Scientist: Which surface of the target does the binder cover?

Colleague: A helical face and its neighbouring loops on a KOW domain-containing protein from Bacteroidales. The binder is a nanobody. All structures and binding effects here are computed, not measured.

Scientist: These are the sequences, each numbered sequentially, without antibody numbering.

Target: MIDIHKSYWFAVKTQKEFEAEKLLAEECDEVFLPKEKVELSSGVMRIRPIIPRLLFIRQTPVKVLEIEERGRSLTDRMVPLWVYRYEKGGNIQPITDEEIRLVKLLTASDTTKCEVYGKSDFKKGQHVRITGGPFAGYTGHVQRIKKNKHVVVELTGLCAIALPFIHPDLLQPI

Starting nanobody: DVQLVESGGGLVQPGGSLRLSCAASESISLNALIAWYRQGPGEQRELVAVIAGDRQALYADSVKGRFTISRDNAKNMVYLLMSNLRPEDTAVYYCNRYSYGPWGQGTQVTVSS

A model of the two together, with the target as the first chain:
């Protein structure tokens, strides 16, 4: 149940992630756009969003609706954007602090490369808990992606994140 | 500029009901957030309910289940149906666009036995 006086995390969809980050930083308690450095085929280093078309904002639900209205109408210096809902036409859906902490963890290291997938791309396998390493305490499902098995963690209704290799000794069936 | 005028306040007994009205002077954008606020004696103005263009409504915890916000775009009206009123609901109620500047005079609601 949403308390309109509390700030929550919300997922925002937009094709203009960097512009949205800049504009929303002025109006939100916090804005989080997960980014990575990548090397282009030309050898040039570039910064890009880790989760395409997605960033996170912390703000009250009413302010988030106001932001979305401006993103829909393109008024008052806003870019096209939409706030995540489980279902089209449904209510805006907060993201838990646990889920945001996980995304921050998954995107914090240049040496960790995670792959992001749409929610309909997976068939769930064995449910596991990670018992060690930087992902300790999180749960996910073991799934085959291409030719390799990964622990896949879902951000409910948003996406699925395939973790890098985690040694089987660090996985506990649940 | 769109002016919003509140009406429908009055004196009611605890457990009673009132419907407040918010009349707009011209068409309200379907994308505008319209909100009801209230200010009790010696208190700061607080948000009570908001309704979005897609009619998603949000409520303060203190009024959930008792108050209902609605809009009638054909009549340029927004309503606040208040049920099961309590003495702590006593306040001047204001209708405004969310984050918009000028406030109207409001409408007084007094809940007393």
């Amino acid at each position: 149940m949403i308390d309109i006086h509390k700030s929550y995390w919300f997922a925002v969809k937009t094709q203009k992630e960097f512009e949205a980050e800049k504009l929303l930083a002025e109006e939100c308690d916090e804005v989080f756009l997960p980014k990575e450095k990548v090397e282009l085929s030309s050898g040039v280093m570039r910064i890009r969003p880790i989760i395409p078309r997605l960033l996170f904002i912390r703000q009250t639900p009413v302010k988030v609706l106001e932001i979305e209205e401006r993103g829909r109408s393109l008024t008052d210096r806003m870019v096209p954007l939409w706030v995540y809902r489980y279902e089209k036409g449904g209510n805006i859906q907060p993201i838990t602090d646990e889920e945001i902490r996980l995304v921050k963890l998954l995107t914090a290291s240049d040496t960790t490369k995670c792959e992001v997938y749409g929610k309909s791309d997976f068939k769930k396998g064995q449910h596991v808990r990670i018992t060690g390493g930087p992902f300790a305490g999180y749960t996910g499902h073991v799934q085959r992606i291409k030719k390799n098995k990964h622990v896949v963690v879902e951000l409910t209704g948003l996406c699925a994140i395939a973790l890098p290799f985690i040694h089987p000794d660090l996985l506990q069936p649940i | 500029d769109v002016q919003l005028v509140e009406s429908g306040g009055g004196l009611v007994q605890p457990g009673g009901s009132l419907r407040l009205s918010c009349a707009a002077s011209e068409s309200i954008s379907l994308n505008a957030l319209i909100a009801w606020y209230r200010q009790g004696p010696g208190e700061q103005r607080e948000l009570v309910a908001v309704i979005a263009g897609d009619r998603q409504a949000l409520y303060a915890d203190s009024v959930k289940g008792r108050f209902t916000i609605s809009r009638d775009n054909a009549k340029n009206m927004v309503y606040l149906l208040m049920s099961n009123l309590r003495p702590e609901d006593t306040a001047v109620y204001y209708c405004n666009r969310y984050s918009y500047g000028p406030w109207g005079q409001g409408t007084q609601v007094t809940v007393s036995s």

The first round is L33->Y/Y59->D on the nanobody. What happens?

Colleague: L33, in CDR1, rests against the target's helical L65, E66 and E69, while Y59, in CDR2, grazes target I2 and I4. The predicted effect is strongly negative. No reliable pose emerges, so any explanation is tentative, but tyrosine may crowd the helix.

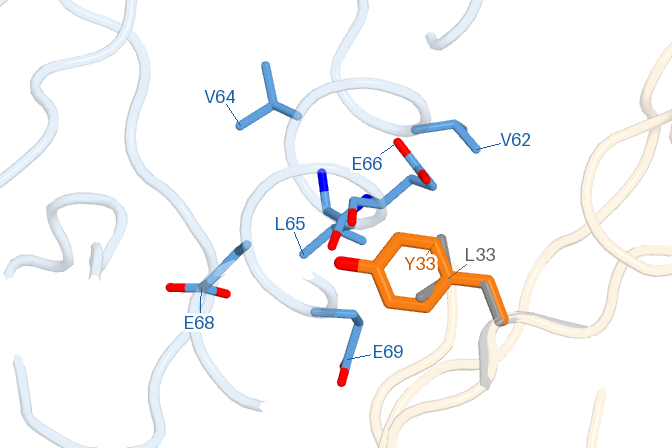
L33->Y overlaid on the earlier pose near L65, E66 and E69, with the old side chain gray, the new orange and target residues blue. The close-ups each come from a single predicted structure, whose polar contacts are dashed; the text goes by what most predictions agree on, which may be fewer bonds.

Scientist: Again from the start, what about N31->Y/L33->F?

Colleague: N31, in CDR1, brushes target E69, R72 and S73, and L33 lies on the helix. The variant underperforms badly in silico, with no dependable placement. Phenylalanine lacks tyrosine's hydroxyl, so bulk at 33 is a shared suspect.

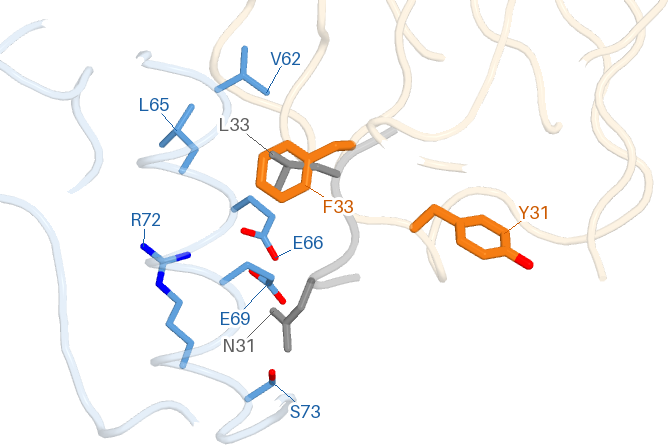
N31->Y/L33->F beside target L65, E66, E69 and R72.

Scientist: And L58->R/Y98->W?

Colleague: L58, in CDR2, covers target P61, V62 and L65. Y98, in CDR3, leans on target V62, K63 and E66. Binding is predicted to be much weaker, and the pose is uncertain. Arginine would put a charge on a hydrophobic patch, though tryptophan's size could also matter.

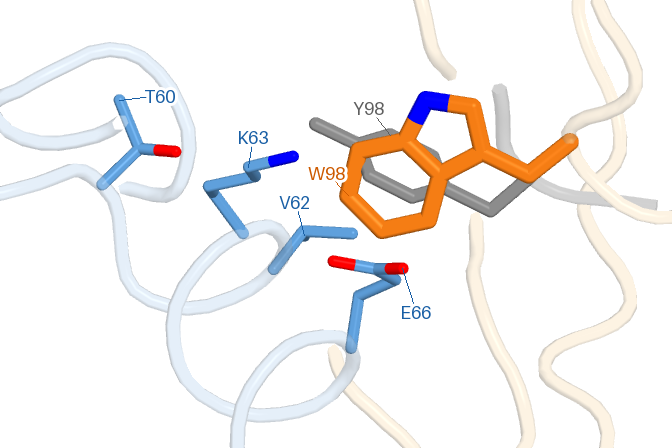
Y98->W overlaid on the earlier pose near target V62, K63 and E66.

Scientist: How does Y59->W/Y98->D fare?

Colleague: It replaces a marginal contact at 59 and the ring against target V62. The predicted effect is negative. The pose shifts: W59 meets target G90 and N91, hydrogen-bonding to N91 through its backbone, while D98 holds no lasting contact. Binder L47 and V50 also leave V62. A short acid probably suits neither that valine nor the target's acidic E66.

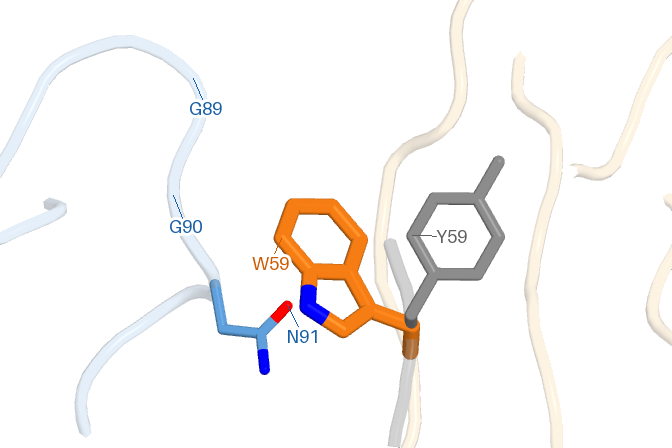
Y59->W near target G90 and N91, with the old binder overlaid on the new pose.

Scientist: What about L33->W/Q56->Y?

Colleague: Besides the leucine on the helix, this changes Q56 in CDR2, which touches target L65 and N91. It is predicted to bind far more weakly, without a trustworthy pose. An even larger ring at 33 fits the crowding idea, but Y56 could contribute.

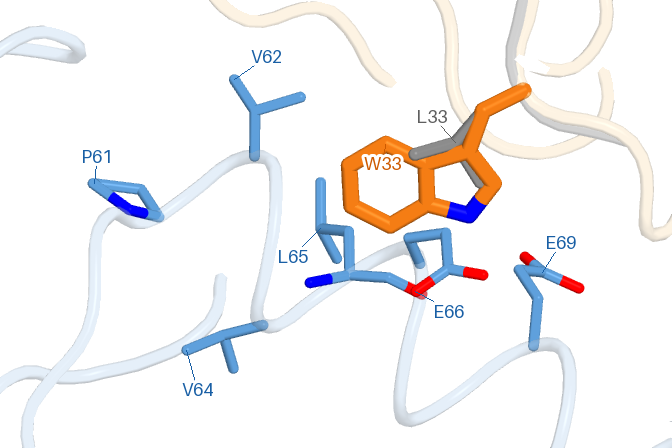
L33->W overlaid on the earlier pose near target L65, E66 and E69.

Scientist: Next, N31->E/Y98->M?

Colleague: N31 only skims the helix, whereas Y98 spans three of its residues. This pair underperforms in silico. E31 settles against target R72, but M98 keeps only V62, and binder D54 loses its salt bridge to target R85. Those losses plausibly outweigh the gain.

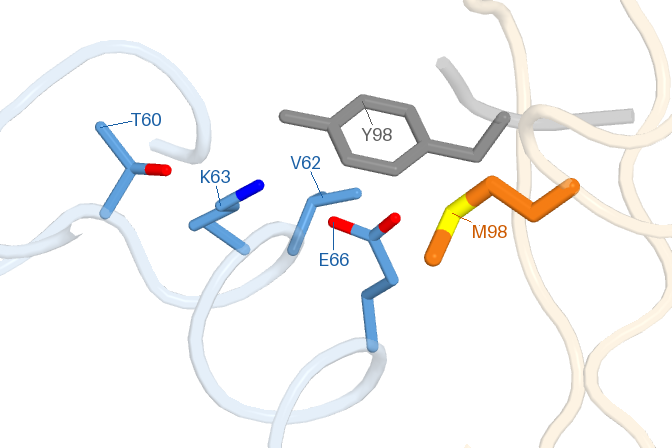
Y98->M beside target V62, K63 and E66.

Scientist: And G53->P/Y98->K?

Colleague: G53, in CDR2, grazes target E69, and Y98 again gives up its ring on the helix. The predicted effect is neutral, so the start remains the running best. P53 brushes target E69 and R72, K98 lies against V62 and E66, and binder L33 gains a backbone hydrogen bond to E69. Lysine's long stem and positive tip may suit that mixed surface, or the proline may be compensating.

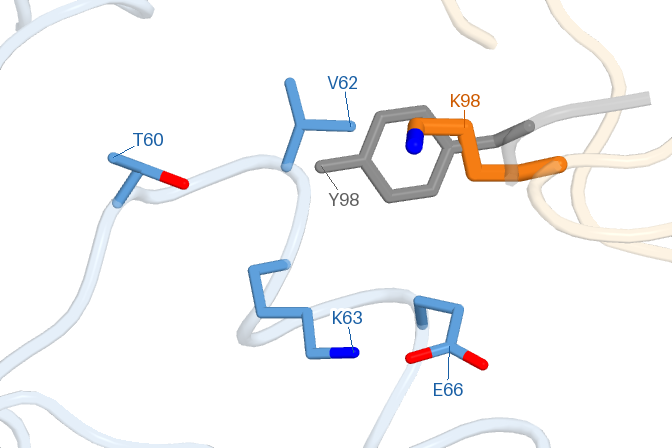
Y98->K beside target V62, K63 and E66.

Scientist: What does N31->L/A52->T do?

Colleague: Both N31 and CDR2's A52 make only glancing contact with target E69. The variant is predicted to bind more weakly. L31 stays marginal and T52 reaches target L65, but binder D54's bridge to target R85 disappears. Perhaps branched threonine nudges the loop.

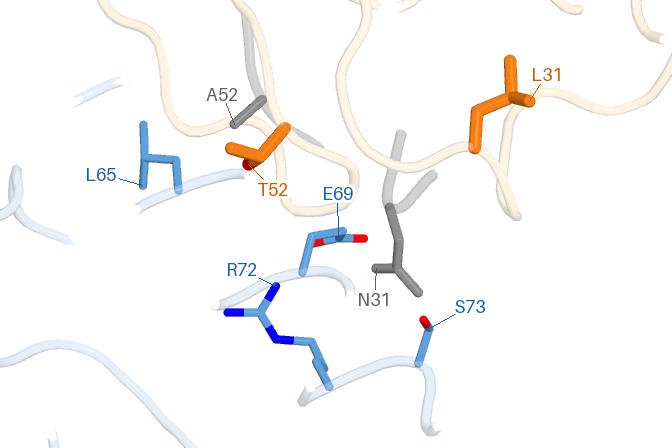
N31->L/A52->T beside target L65, E69, R72 and S73.

Scientist: How about Y59->R/Y98->G?

Colleague: Y59 sits loosely by target I2 and I4, and Y98 covers V62, K63 and E66. The predicted effect is sharply negative, and no convincing complex forms. Glycine removes the side chain that did that covering, a likely cost, though R59 is not separately tested.

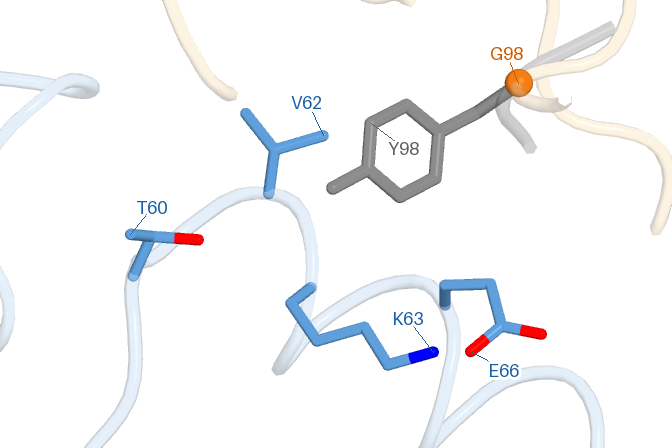
Y98->G overlaid on the earlier pose near target V62, K63 and E66.

Scientist: And V50->F/L58->Y?

Colleague: These CDR2 residues both contact target V62, with L58 also on P61 and L65. In silico the pair underperforms heavily, leaving the pose unresolved. Two rings may overfill a space that smaller aliphatic side chains already fit.

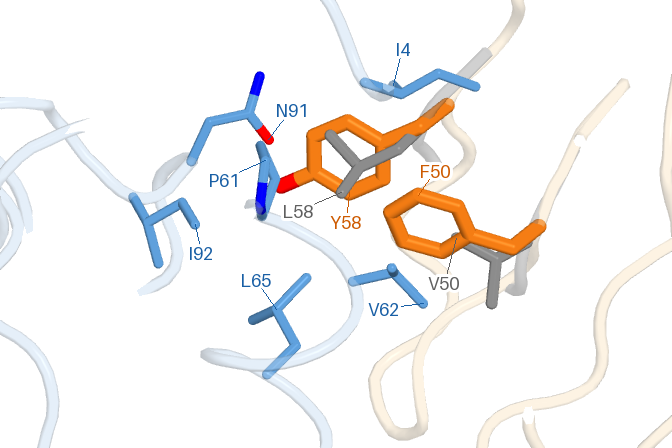
V50->F/L58->Y beside target P61, V62 and L65.

Scientist: What happens with L33->Y/Y98->R?

Colleague: The original residues both touch target E66 on the helix. Predicted binding is much weaker, with no credible pose. Since lysine at 98 is tolerated in another pairing, I suspect the ring at 33, although no variant isolates it.

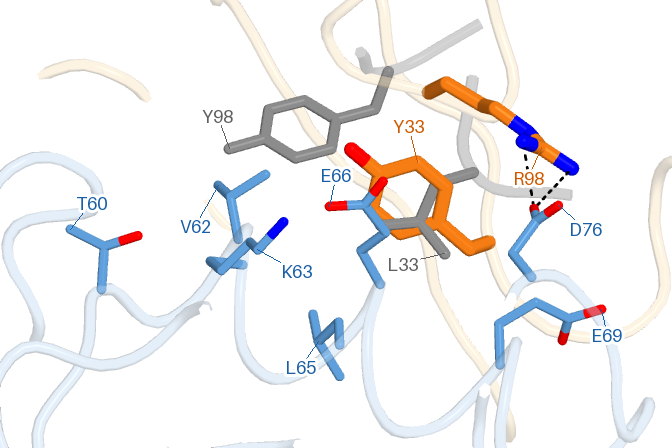
L33->Y/Y98->R overlaid on the earlier pose near target V62, L65, E66 and E69.

Scientist: Then A52->R/Q56->N?

Colleague: A52 is just within reach of target E69, and Q56 rests on L65 and N91. The predicted effect is negative. R52 forms a salt bridge with target E68 but approaches the positive R72 and R85. The shorter N56 only skims the loop around target N91, and binder D54 loses R85. Repulsion and looser packing probably cancel the new bridge's benefit.

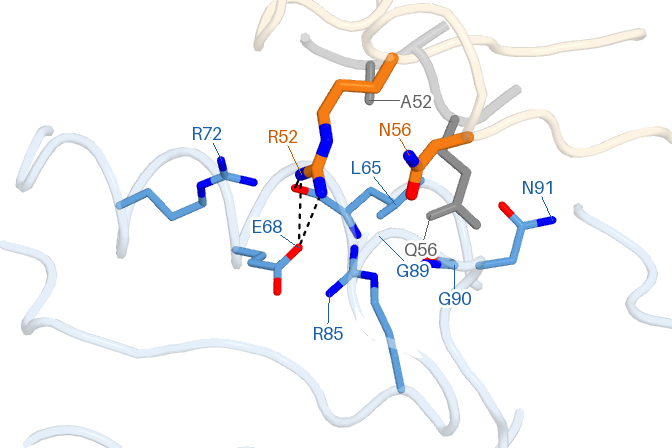
A52->R/Q56->N beside target L65, E68, R72, R85 and N91.

Scientist: And N31->F/V50->W?

Colleague: N31 is peripheral, near target S73, while V50 sits on V62. This variant underperforms by a wide margin in silico and cannot be placed reliably. As with phenylalanine at 50, a ring may not fit over V62, but F31 could share the blame.

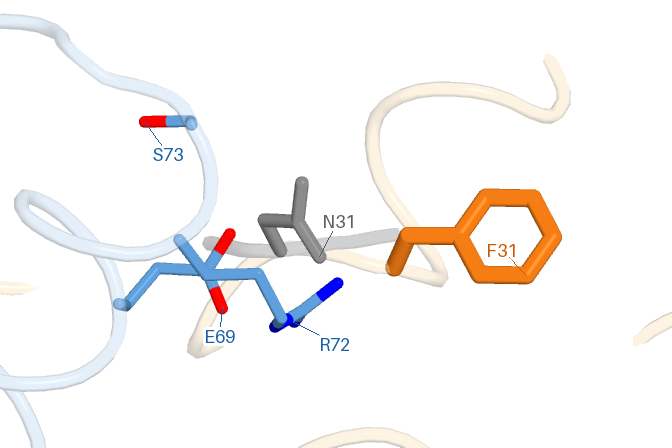
N31->F beside target E69, R72 and S73.

Scientist: What about D54->R/Q56->E?

Colleague: D54, in CDR2, bridges to target R85 but lies near the like-charged E69. Q56 touches target L65 and N91. The variant is predicted to bind more tightly and becomes the running best. E56 takes over the R85 bridge, keeps N91 and hydrogen-bonds to the backbone of target I92, despite nearing E68. R54 has no persistent contact. Moving the acid likely preserves the bridge while relieving repulsion from E69.

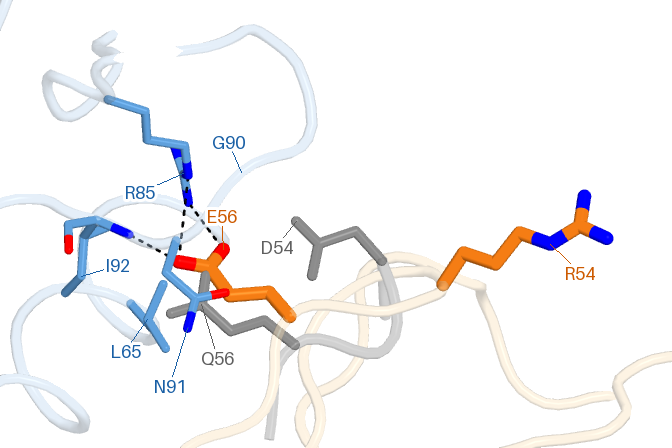
D54->R/Q56->E beside target L65, R85, N91 and I92.

Scientist: On that design, how does G53->S/Y100->R do?

Colleague: Neither G53 nor CDR3's Y100 contacts the target consistently there. The predicted effect is strongly positive, giving a new running best. S53 hydrogen-bonds to target E69 and R72, with its backbone also bonding to E69. R100 makes a salt bridge with target D76, and R54 now lies against R72 despite their like charges. Two idle positions gain polar partners, which probably explains the improvement, though their shares are unknown.

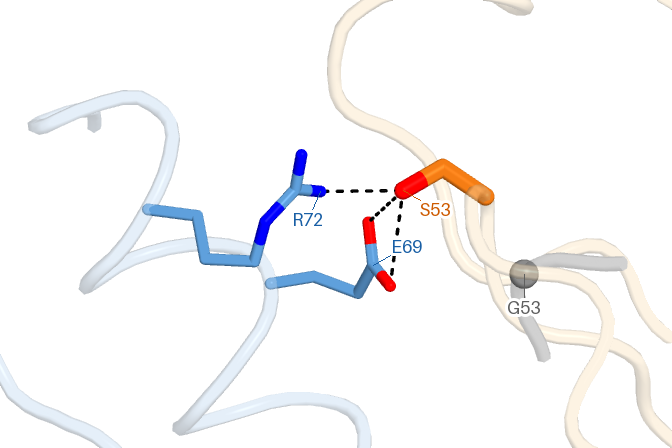
G53->S beside target E69 and R72.

Scientist: From there, S53->G/R54->G?

Colleague: S53 supplies those hydrogen bonds, and R54 rests on target R72. The variant is predicted to bind far more weakly. Neither glycine keeps a stable contact, and a new bridge from binder R97 to target E69 does not make up for it. Lost contacts and a floppier loop are plausible causes, and keeping R100 is not enough.

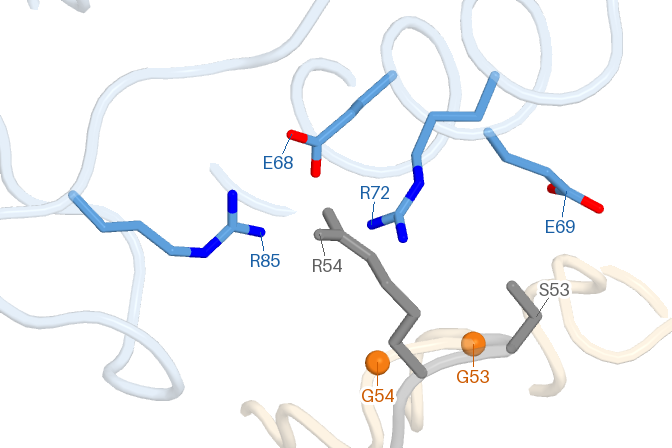
S53->G/R54->G beside target E68, E69, R72 and R85.

Scientist: Which design is best overall?

Colleague: The one carrying G53->S/D54->R/Q56->E/Y100->R. It far outperforms the start in silico, and its interface is modelled with confidence.

Final nanobody: DVQLVESGGGLVQPGGSLRLSCAASESISLNALIAWYRQGPGEQRELVAVIASRREALYADSVKGRFTISRDNAKNMVYLLMSNLRPEDTAVYYCNRYSRGPWGQGTQVTVSS

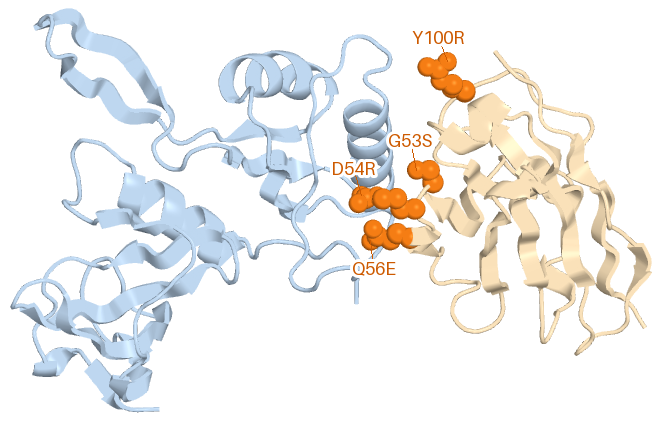
The final complex, with the target pale blue, the binder pale orange and the changed side chains as orange spheres.

Scientist: So what does this target want from a binder?

Colleague: The predictions favor compact hydrophobic side chains over target V62 and L65, supplied by binder L33, L47, V50 and L58. Beside them, 98 seems to need a substantial side chain reaching both V62 and E66, tyrosine or perhaps lysine. Around that core, they favor serine at 53 for target E69 and R72, glutamate at 56 for R85 and I92, and arginine at 100 for D76, with arginine accompanying them at 54.

They disfavor aromatic rings at 33 and 50, arginine or tyrosine at 58, very short residues at 98, paired glycines at 53 and 54, and losing the salt bridge to target R85. Every replacement comes paired with another, so these individual preferences remain inferences.